Designing a Minibinder against the NUDIX Enzyme YjhB

The target is ADP-ribose pyrophosphatase YjhB, a NUDIX-family protein from Actinomycetes.

Target sequence: MSFVLVPASYVYLLREGADGTEVLLQLRQGTPYMDGHWAAAAAGHVERGETAYDAARREAAEELGVTDVGLEFAFTMQRTQHAEAIDERVDWFFTARTWAGEPRVVEPEKCAEIRWCPLDRLPEPMVPHEAYALAHLFSDTAYLTFGWQA

Starting binder, a minibinder of 91 residues: GKKFKSFEEALESAKEFIKKFKEKIEKAEKEKGKKIEYELTIEVIKKGKKAYVTVFIYNPETNTAYMERQEFKSEEEAEKFKEEFIKEILN

This is the structural model for those sequences.
Amino acid sequence: MSFVLVPASYVYLLREGADGTEVLLQLRQGTPYMDGHWAAAAAGHVERGETAYDAARREAAEELGVTDVGLEFAFTMQRTQHAEAIDERVDWFFTARTWAGEPRVVEPEKCAEIRWCPLDRLPEPMVPHEAYALAHLFSDTAYLTFGWQA
Amino acid sequence: GKKFKSFEEALESAKEFIKKFKEKIEKAEKEKGKKIEYELTIEVIKKGKKAYVTVFIYNPETNTAYMERQEFKSEEEAEKFKEEFIKEILN
Repeated sequence: MSFVLVPASYVYLLREGADGTEVLLQLRQGTPYMDGHWAAAAAGHVERGETAYDAARREAAEELGVTDVGLEFAFTMQRTQHAEAIDERVDWFFTARTWAGEPRVVEPEKCAEIRWCPLDRLPEPMVPHEAYALAHLFSDTAYLTFGWQA
Repeated sequence: GKKFKSFEEALESAKEFIKKFKEKIEKAEKEKGKKIEYELTIEVIKKGKKAYVTVFIYNPETNTAYMERQEFKSEEEAEKFKEEFIKEILN
């Protein structure tokens, strides 16, 4: 029996503000997962037939209405919660500084708002593994783990 | 990450962060009548010429976390801060 991971892609749109780099985040609402927490403005599962890059582009269009997203790969994170098979995750994290269109809330039932937030002062509460990922942006790491401590 | 005028200000800020977190835990343990376990991770993360000391507190049972970050001009300064901070919280 082979161990399997559930793949997902995360897109951090970035811009330069007066006080440094800002990241576009969303406030989750109306969902059982991490309701009321700040997360990447676009993210979702990688589906059969697409790469992690393809999923990142698709999610940016579906959730924010932006296209031609200039993705740069940041790192992969392998996650666990030591519970169900669905909790065994591989996350592909991307940043982008260029895109076509203006980011907007496409699915207001699942997203209360989007906000440009200083990367060095993230809003609270954040989805925990994403707070950890954002702390590692622009480091030399290509691989992170989360949740593996016993 | 926060920038501070001195090493001492950075250290006091990090200690205050831990103190406030411990107070929250003590209150929650009293309300729930059980011990709450958390993981504390202190990492130096190098980003170009600069480095950051990240204090990350995580409860895997509730999937909740708290994070504080402090910016330093070099990895060397960040490592010195991490070492001193660890000594302070072990006392």

Every structure and every binding effect described here is a computer prediction; none has been measured in a laboratory.

Introducing Thr62Lys into the starting design is predicted to leave binding to the target intact. Residue 62 sits in a loop of the binder, and neither the threonine nor the lysine makes a steady contact with the target. A change from a small polar side chain to a long charged one probably matters little where nothing is in reach. The starting design remains the best design so far.

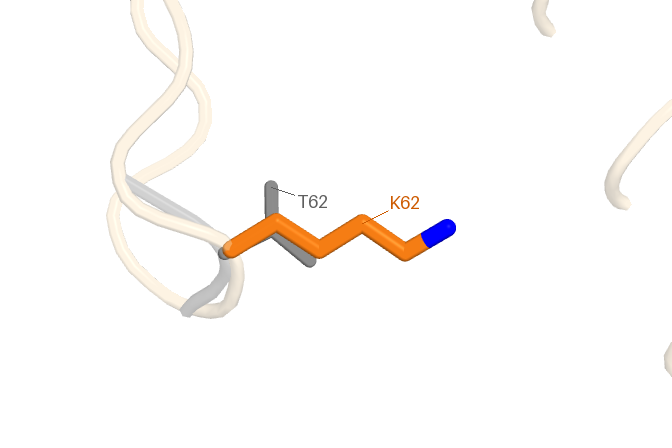
Close-up of Thr62Lys, old side chain gray and new one orange; target residues would be blue, but none is close enough to be drawn. Throughout, dashed lines are the polar contacts of just the one model drawn; a bond that most other predictions lack is treated as absent in the text.

The next candidate combines Leu11Glu, Thr41Asn, Ile45Gly and Thr54Val, and I'd call the set a clear loser for binding the target, by prediction. Before the edits, Ile45 on the first strand lies against the target's Ala135 and His136, Thr41 and Thr54 only graze Gln149 and Ala135, and Leu11 on the first helix has no steady contact. Afterwards the model finds no placement it trusts, so the new contacts cannot be read. Glycine has no side chain to cover Ala135 and His136, which may contribute, but four edits came together and none can be blamed alone. The starting design stays in place.

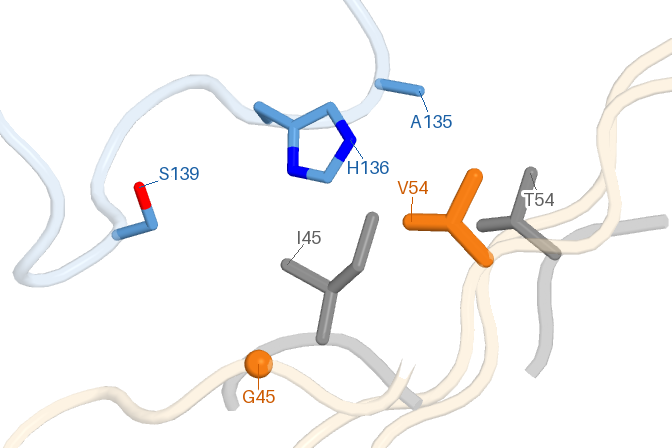
Close-up of Ile45Gly and Thr54Val, with the target's Ala135, His136 and Ser139.

Ile45Val, Lys46Tyr, Phe56Gln and Thr64Ile / the target: strongly unfavorable, as predicted. In the best design so far, Phe56 on the second strand nestles against the target's Ala131, Tyr132 and Phe146. Ile45 covers Ala135 and His136, while Lys46 and Thr64 have only light contacts. The edited binder has no reliable modelled position. Glutamine is polar where phenylalanine was greasy and aromatic, a plausible part of the loss, though the other three edits are not ruled out. The candidate is dropped.

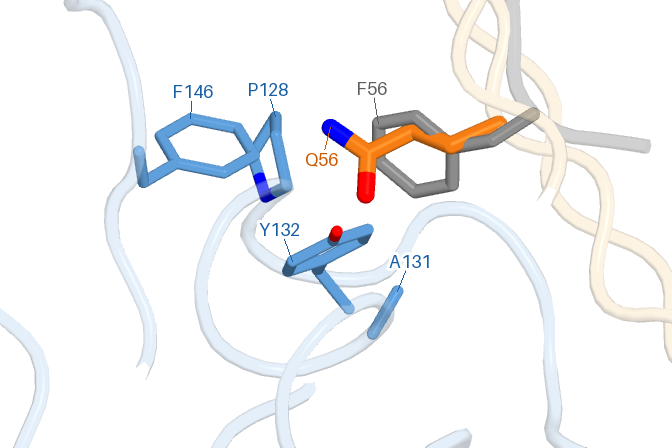
Close-up of Phe56Gln, the variant laid onto the earlier design's pose, with the target's Pro128, Ala131, Tyr132 and Phe146.

Variant Glu43Asp, Ile45Met, Lys47Met and Phe56Tyr is annotated as strongly affinity-lowering, again a prediction. All four residues lie on the first two strands and face the target. Glu43 hydrogen-bonds to Tyr132, and Lys47 hydrogen-bonds to the backbone of Ala135 and Leu137 while resting against Phe138 and Ser139. With the edits, the model again cannot place the binder with any certainty. Methionine carries no charge and cannot replace lysine's hydrogen bonds, which may be one cause among several. The starting design is kept.

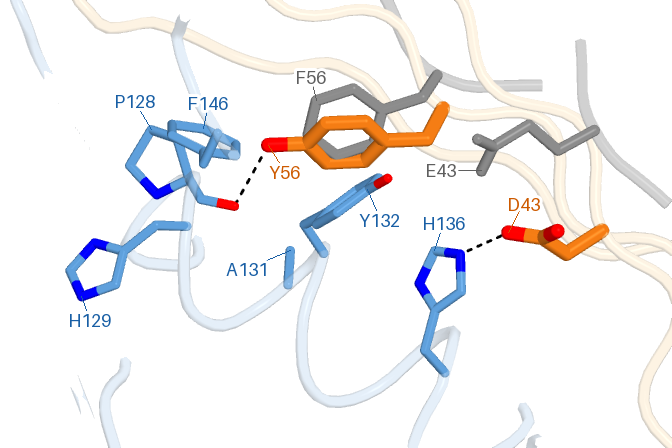
Close-up of Phe56Tyr and Glu43Asp, with the target's Pro128, His129, Ala131, Tyr132, His136 and Phe146.

Introducing Ala65Met is predicted to lower binding to the target. Ala65, on the third strand, sits against the target's Pro128; the methionine keeps that contact and adds Phe146. Around it, however, Phe56 loses Ala131 and Phe146 and gains Ala135, and Tyr58 loses Phe146. The bigger side chain probably takes up space that the neighboring aromatics were using. Two small gains, Asn63's backbone hydrogen bond to His37 and Met67's contact with Leu122, do not rescue the prediction. The starting design still leads.

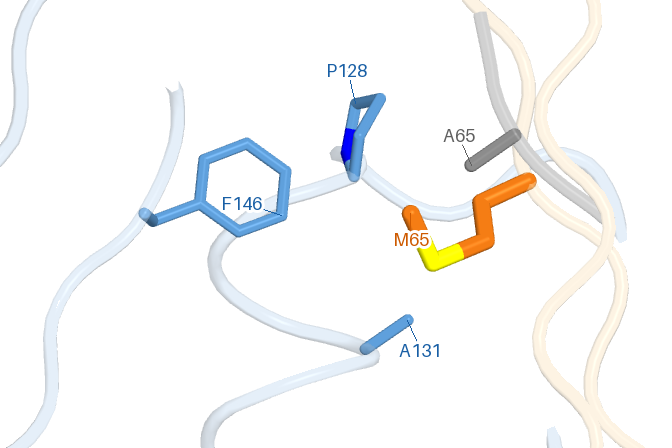
Close-up of Ala65Met, with the target's Pro128, Ala131 and Phe146.

The candidate with Ile57Leu and Thr64Ser is one I'd call a winner for binding the target, on the computed ranking. Residue 57, on the second strand, has no steady target contact before or after. Residue 64, on the third, changes from a threonine that grazes Pro128 to a serine resting against His37 and Pro125. The whole binder shifts: Lys24 forms a salt bridge with Glu124, and the backbones of Lys46 and Gly48 hydrogen-bond to Asp140, while Glu43 loses its contacts with Tyr132 and Ile45 its contact with Ala135. Serine's smaller size may allow the closer fit, but the two edits are not separated. Both are carried forward in the new best design.

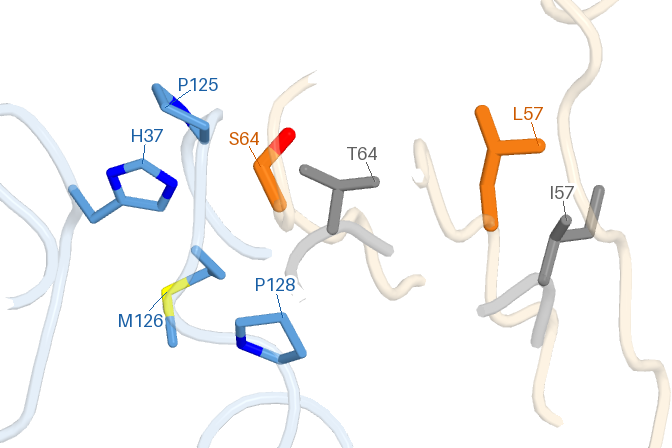
Close-up of Thr64Ser and Ile57Leu, with the target's His37, Pro125, Met126 and Pro128.

Glu43Lys / the target: strongly unfavorable, in the prediction. In the new best design, Glu43 on the first strand only brushes Tyr132 and His136. The lysine settles against His136, but the binder moves, giving up the salt bridge from Lys24 to Glu124 and the backbone hydrogen bonds to Asp140. Lys47 also ends up near Arg97, a pairing of like charges. As a single edit, this suggests that a positive charge at position 43 suits this patch badly. The best design so far is unchanged.

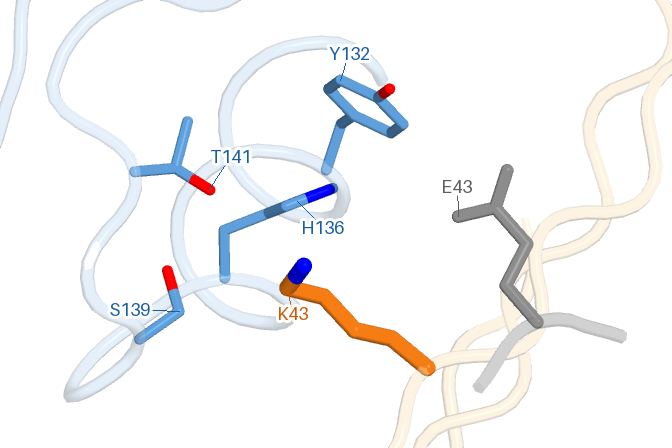
Close-up of Glu43Lys, with the target's Tyr132, His136, Ser139 and Thr141.

Variant Tyr58Trp is annotated as strongly affinity-lowering, by prediction. Tyr58, on the second strand, lies against Pro128, and the tryptophan holds that contact and reaches Phe146 as well. Glu43 regains Tyr132 and Ile45 regains Ala135, yet the backbone hydrogen bonds to Asp140 disappear, as does Thr54's contact with Ala135. The larger ring system probably fits only by disturbing the first strand's end of the interface. More contact at the edited residue is thus no guarantee of better predicted binding. The edit is not kept.

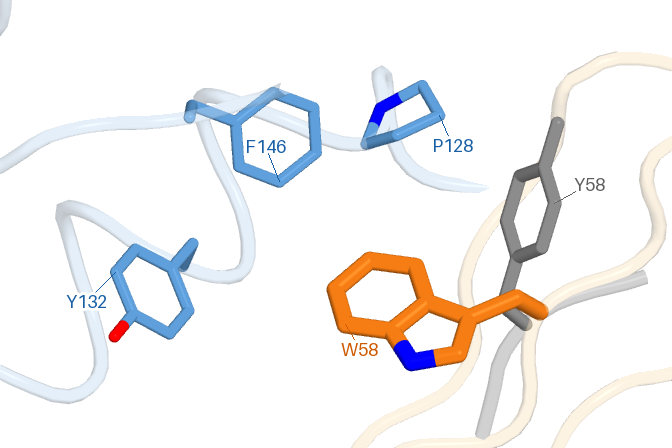
Close-up of Tyr58Trp, with the target's Pro128, Tyr132 and Phe146.

Introducing Lys47Glu, Ala65Arg, Tyr66Lys and Arg69Tyr is predicted to lower binding to the target severely. Arg69 on the third strand does much of the work in the best design so far: it forms a salt bridge with Asp120 and hydrogen-bonds to the backbone of Leu134, Ala135 and Leu137. Ala65 lies against Pro128, and Tyr66 against Glu124. The variant's position cannot be modelled reliably. Tyrosine has no positive charge for Asp120, a likely part of the damage, but the edits arrive together. The best design so far holds.

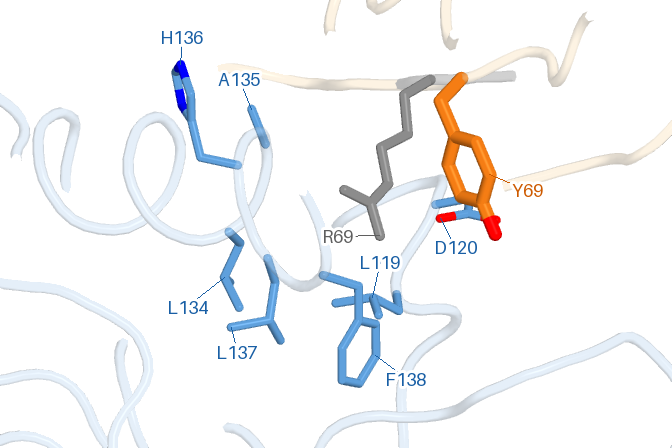
Close-up of Arg69Tyr, the variant laid onto the earlier design's pose, with the target's Leu119, Asp120, Leu134, Ala135, His136, Leu137 and Phe138.

I'd call Tyr66Gly a winner for binding the target, on the predicted ranking. Tyr66, on the third strand, rests against the target's Glu124, and the glycine merely skims it. Contact is lost, so the contacts alone don't explain the gain; perhaps a bulky aromatic beside a charged residue was worth little. Because this edit stands alone, the predicted improvement belongs to it. It joins the best design so far.

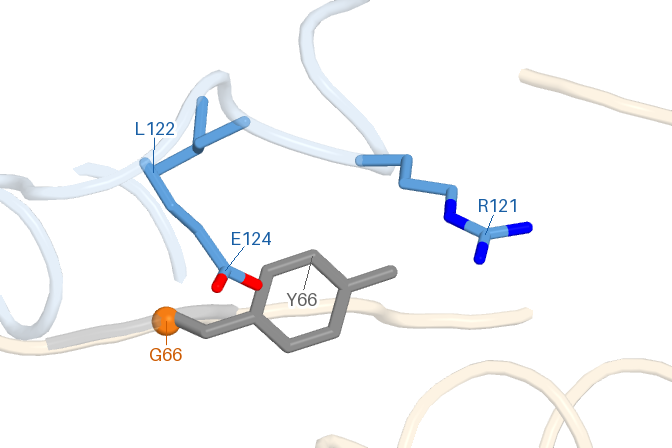
Close-up of Tyr66Gly, with the target's Arg121, Leu122 and Glu124.

Phe17Leu and Asn63Asp / the target: unfavorable, as predicted. Phe17 on the first helix lies against Arg121, and the leucine has no steady contact there. At position 63 on the third strand, aspartate keeps both the contact with Met34 and the backbone hydrogen bond to His37. Lys47 also loses Phe138 and Ser139. Leucine is smaller than phenylalanine and lacks its ring, which may explain the lost contact, but the pair is not tested separately. Neither edit is carried forward.

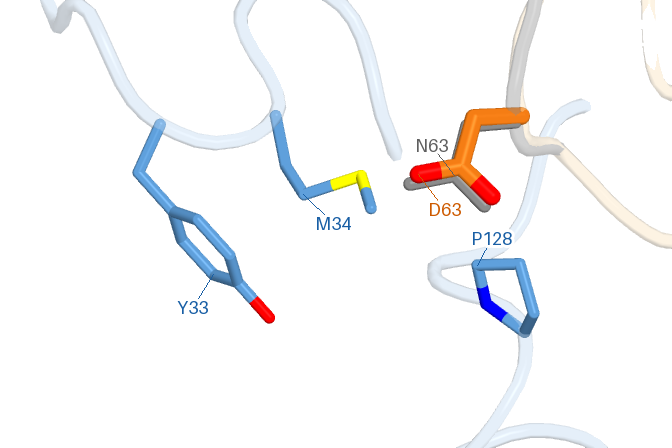
Close-up of Asn63Asp, with the target's Tyr33, Met34 and Pro128.

Variant Lys20Glu is annotated as affinity-preserving, in the prediction. Lys20, on the first helix, sits near the target's Arg121, positive facing positive. Glutamate turns that into a salt bridge, which sounds like an obvious improvement, yet the ranking hardly moves, and the contacts don't say why. The best design so far keeps its lysine.

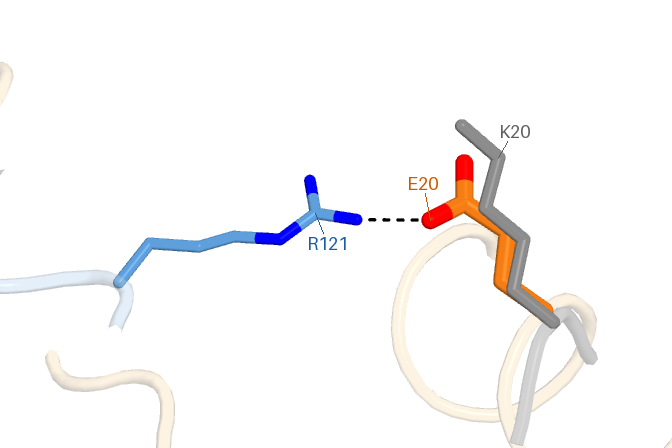
Close-up of Lys20Glu, with the target's Arg121.

Introducing Gly1Phe, Phe17Leu, Lys47Ile and Tyr58Phe is predicted to lower binding to the target by a wide margin. Phe1 gains contact with Asp120, Ile47 keeps Phe138 and Ser139, and Phe58 adds Phe146 to Pro128. Against this, Leu17 loses Arg121, and as the binder shifts, Lys24's salt bridge with Glu124 and Lys46's backbone hydrogen bond with Asp140 vanish. The lost polar contacts probably outweigh the greasy gains, though no single edit can be held responsible. The candidate is set aside.

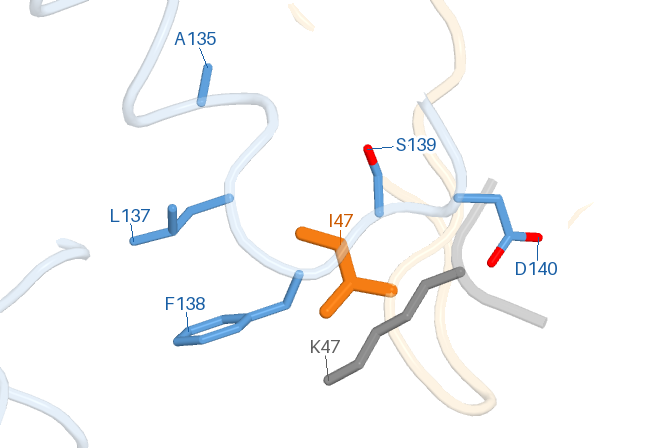
Close-up of Lys47Ile, with the target's Ala135, Leu137, Phe138, Ser139 and Asp140.

The candidate with Glu16Asp, Gly66Gln, Glu68Lys and Arg69Trp is one I'd call a heavy loser for binding the target, by prediction. In the best design so far, Glu16 and Glu68 both form salt bridges with the target's Arg121, and Arg69 forms one with Asp120. The model offers no trustworthy placement for the variant. Glu68Lys sets positive against positive and Arg69Trp removes a charge, so lost charge pairing is a reasonable suspicion, not an isolated cause. The best design so far is retained.

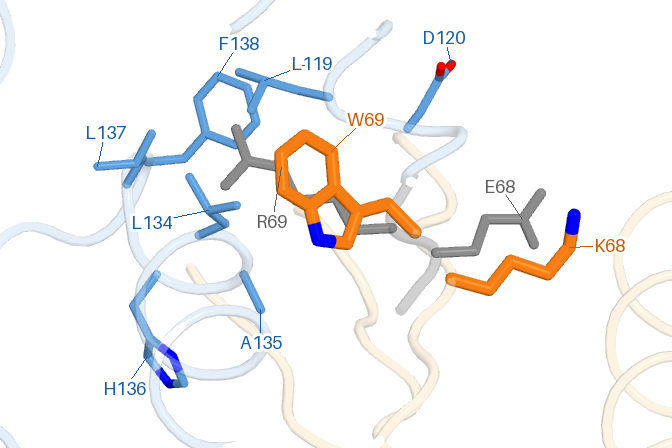
Close-up of Arg69Trp and Glu68Lys, with the target's Leu119, Asp120, Leu134, Ala135, His136, Leu137 and Phe138.

Thr54Ser, Thr62Lys, Phe85Leu and Ile89Leu / the target: favorable, on the computed ranking. Ser54 on the second strand touches Ala135 more lightly than threonine did, while Ile45 regains contact with that residue. Lys62 keeps the loop's backbone hydrogen bond to His37, and positions 85 and 89 on the second helix have no steady target contact in either version. The contacts explain little of the gain, and it can't be assigned to one edit. All four enter the new best design.

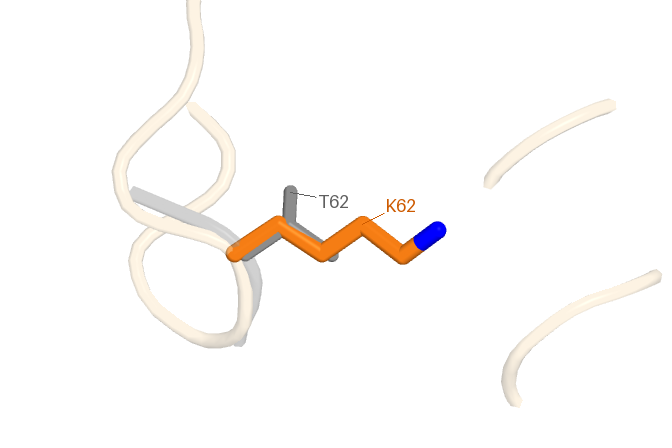
Close-up of Thr62Lys, with no target residue close enough to be drawn.

Variant Glu43Leu and Lys47Arg is annotated as affinity-lowering, a prediction once more. Glu43 hydrogen-bonds to Tyr132; the leucine rests against Ala135 and His136 instead. Arg47 trades Ser139 for Phe138, and Lys46 loses its backbone hydrogen bond with Asp140. Leucine's side chain cannot hydrogen-bond, so the link to Tyr132 goes, possibly part of the cost. The edits are not carried forward.

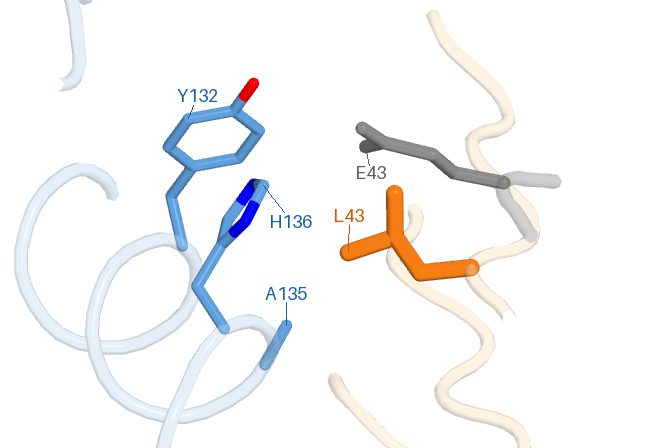
Close-up of Glu43Leu, with the target's Tyr132, Ala135 and His136.

Introducing Ser13Glu, Lys30Ser, Ile45Asn and Ala65Val is predicted to leave binding to the target intact. Asn45 only skims Ala135 and His136, where isoleucine sat firmly. Val65 keeps Pro128 and the backbone hydrogen bond with Met126, and adds Ala131. Valine is only modestly larger than alanine, which may be why it fits. Gains and losses could be cancelling within the set. The best design so far is unchanged.

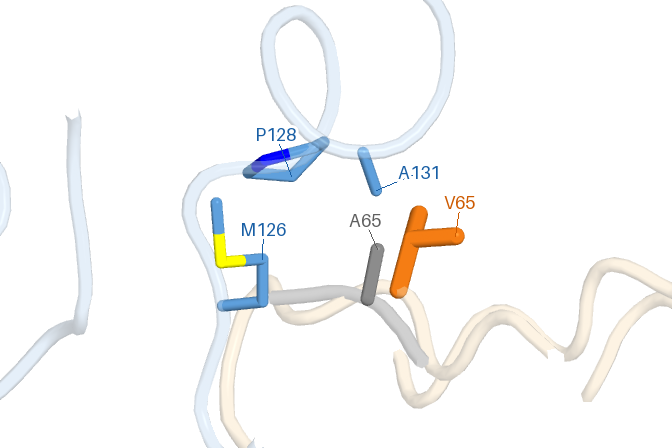
Close-up of Ala65Val, with the target's Met126, Pro128 and Ala131.

I'd call Lys2Asp, Lys24Arg, Glu43Asn and Gly66Ala neutral for binding the target, as predicted. Arg24 preserves the salt bridge with Glu124, as expected of another positive side chain. Asp2 loses a faint touch on Asp19 and Gly20, Asn43 gives up the hydrogen bond to Tyr132, and Ala66 rests against Glu124. None of the edits is adopted.

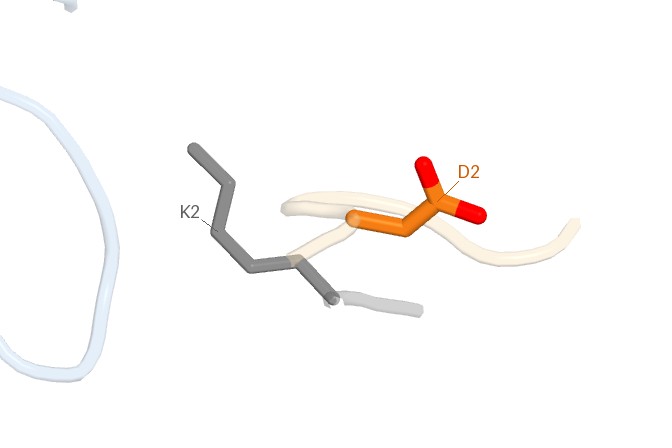
Close-up of Lys2Asp, the old binder laid onto the new pose, with no target residue close enough to be drawn.

The overall best is therefore the design carrying Thr54Ser, Ile57Leu, Thr62Lys, Thr64Ser, Tyr66Gly, Phe85Leu and Ile89Leu, predicted to bind far better than the start.

Final binder: GKKFKSFEEALESAKEFIKKFKEKIEKAEKEKGKKIEYELTIEVIKKGKKAYVSVFLYNPEKNSAGMERQEFKSEEEAEKFKEELIKELLN

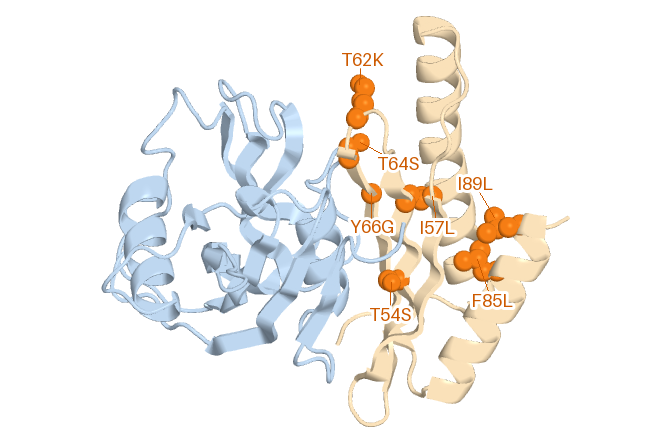
The whole final complex, target pale blue and binder pale orange, with the side chains that differ from the start as orange spheres.

What does this target want from a binder? The predictions favor a charged third strand: Arg69 to pair with Asp120 and reach the backbone near Ala135, and Glu68 to pair with Arg121. On the first helix, a positive residue at 24 serves Glu124, and lysine and arginine both keep that contact. Phe56 and Tyr58 supply aromatic surface for the patch around Pro128 and Phe146. Tryptophan at 58 is clearly disfavored on its own, while the replacements at 56, 68 and 69 were tested only in company.

Size matters on the third strand. Position 65 favors a small side chain: methionine alone is predicted to hurt, while valine is tolerated within a neutral set. Position 66 favors glycine over tyrosine, with alanine acceptable in company, and serine at 64 belongs to an improved pair. At 43, avoid lysine; asparagine passes in a neutral set, so glutamate's hydrogen bond may not be essential. Changes at 47 appear only in losing sets, so keeping lysine is the cautious choice. Finally, a new contact or salt bridge at one residue is not enough: the predictions favor edits that leave the rest of the interface in place.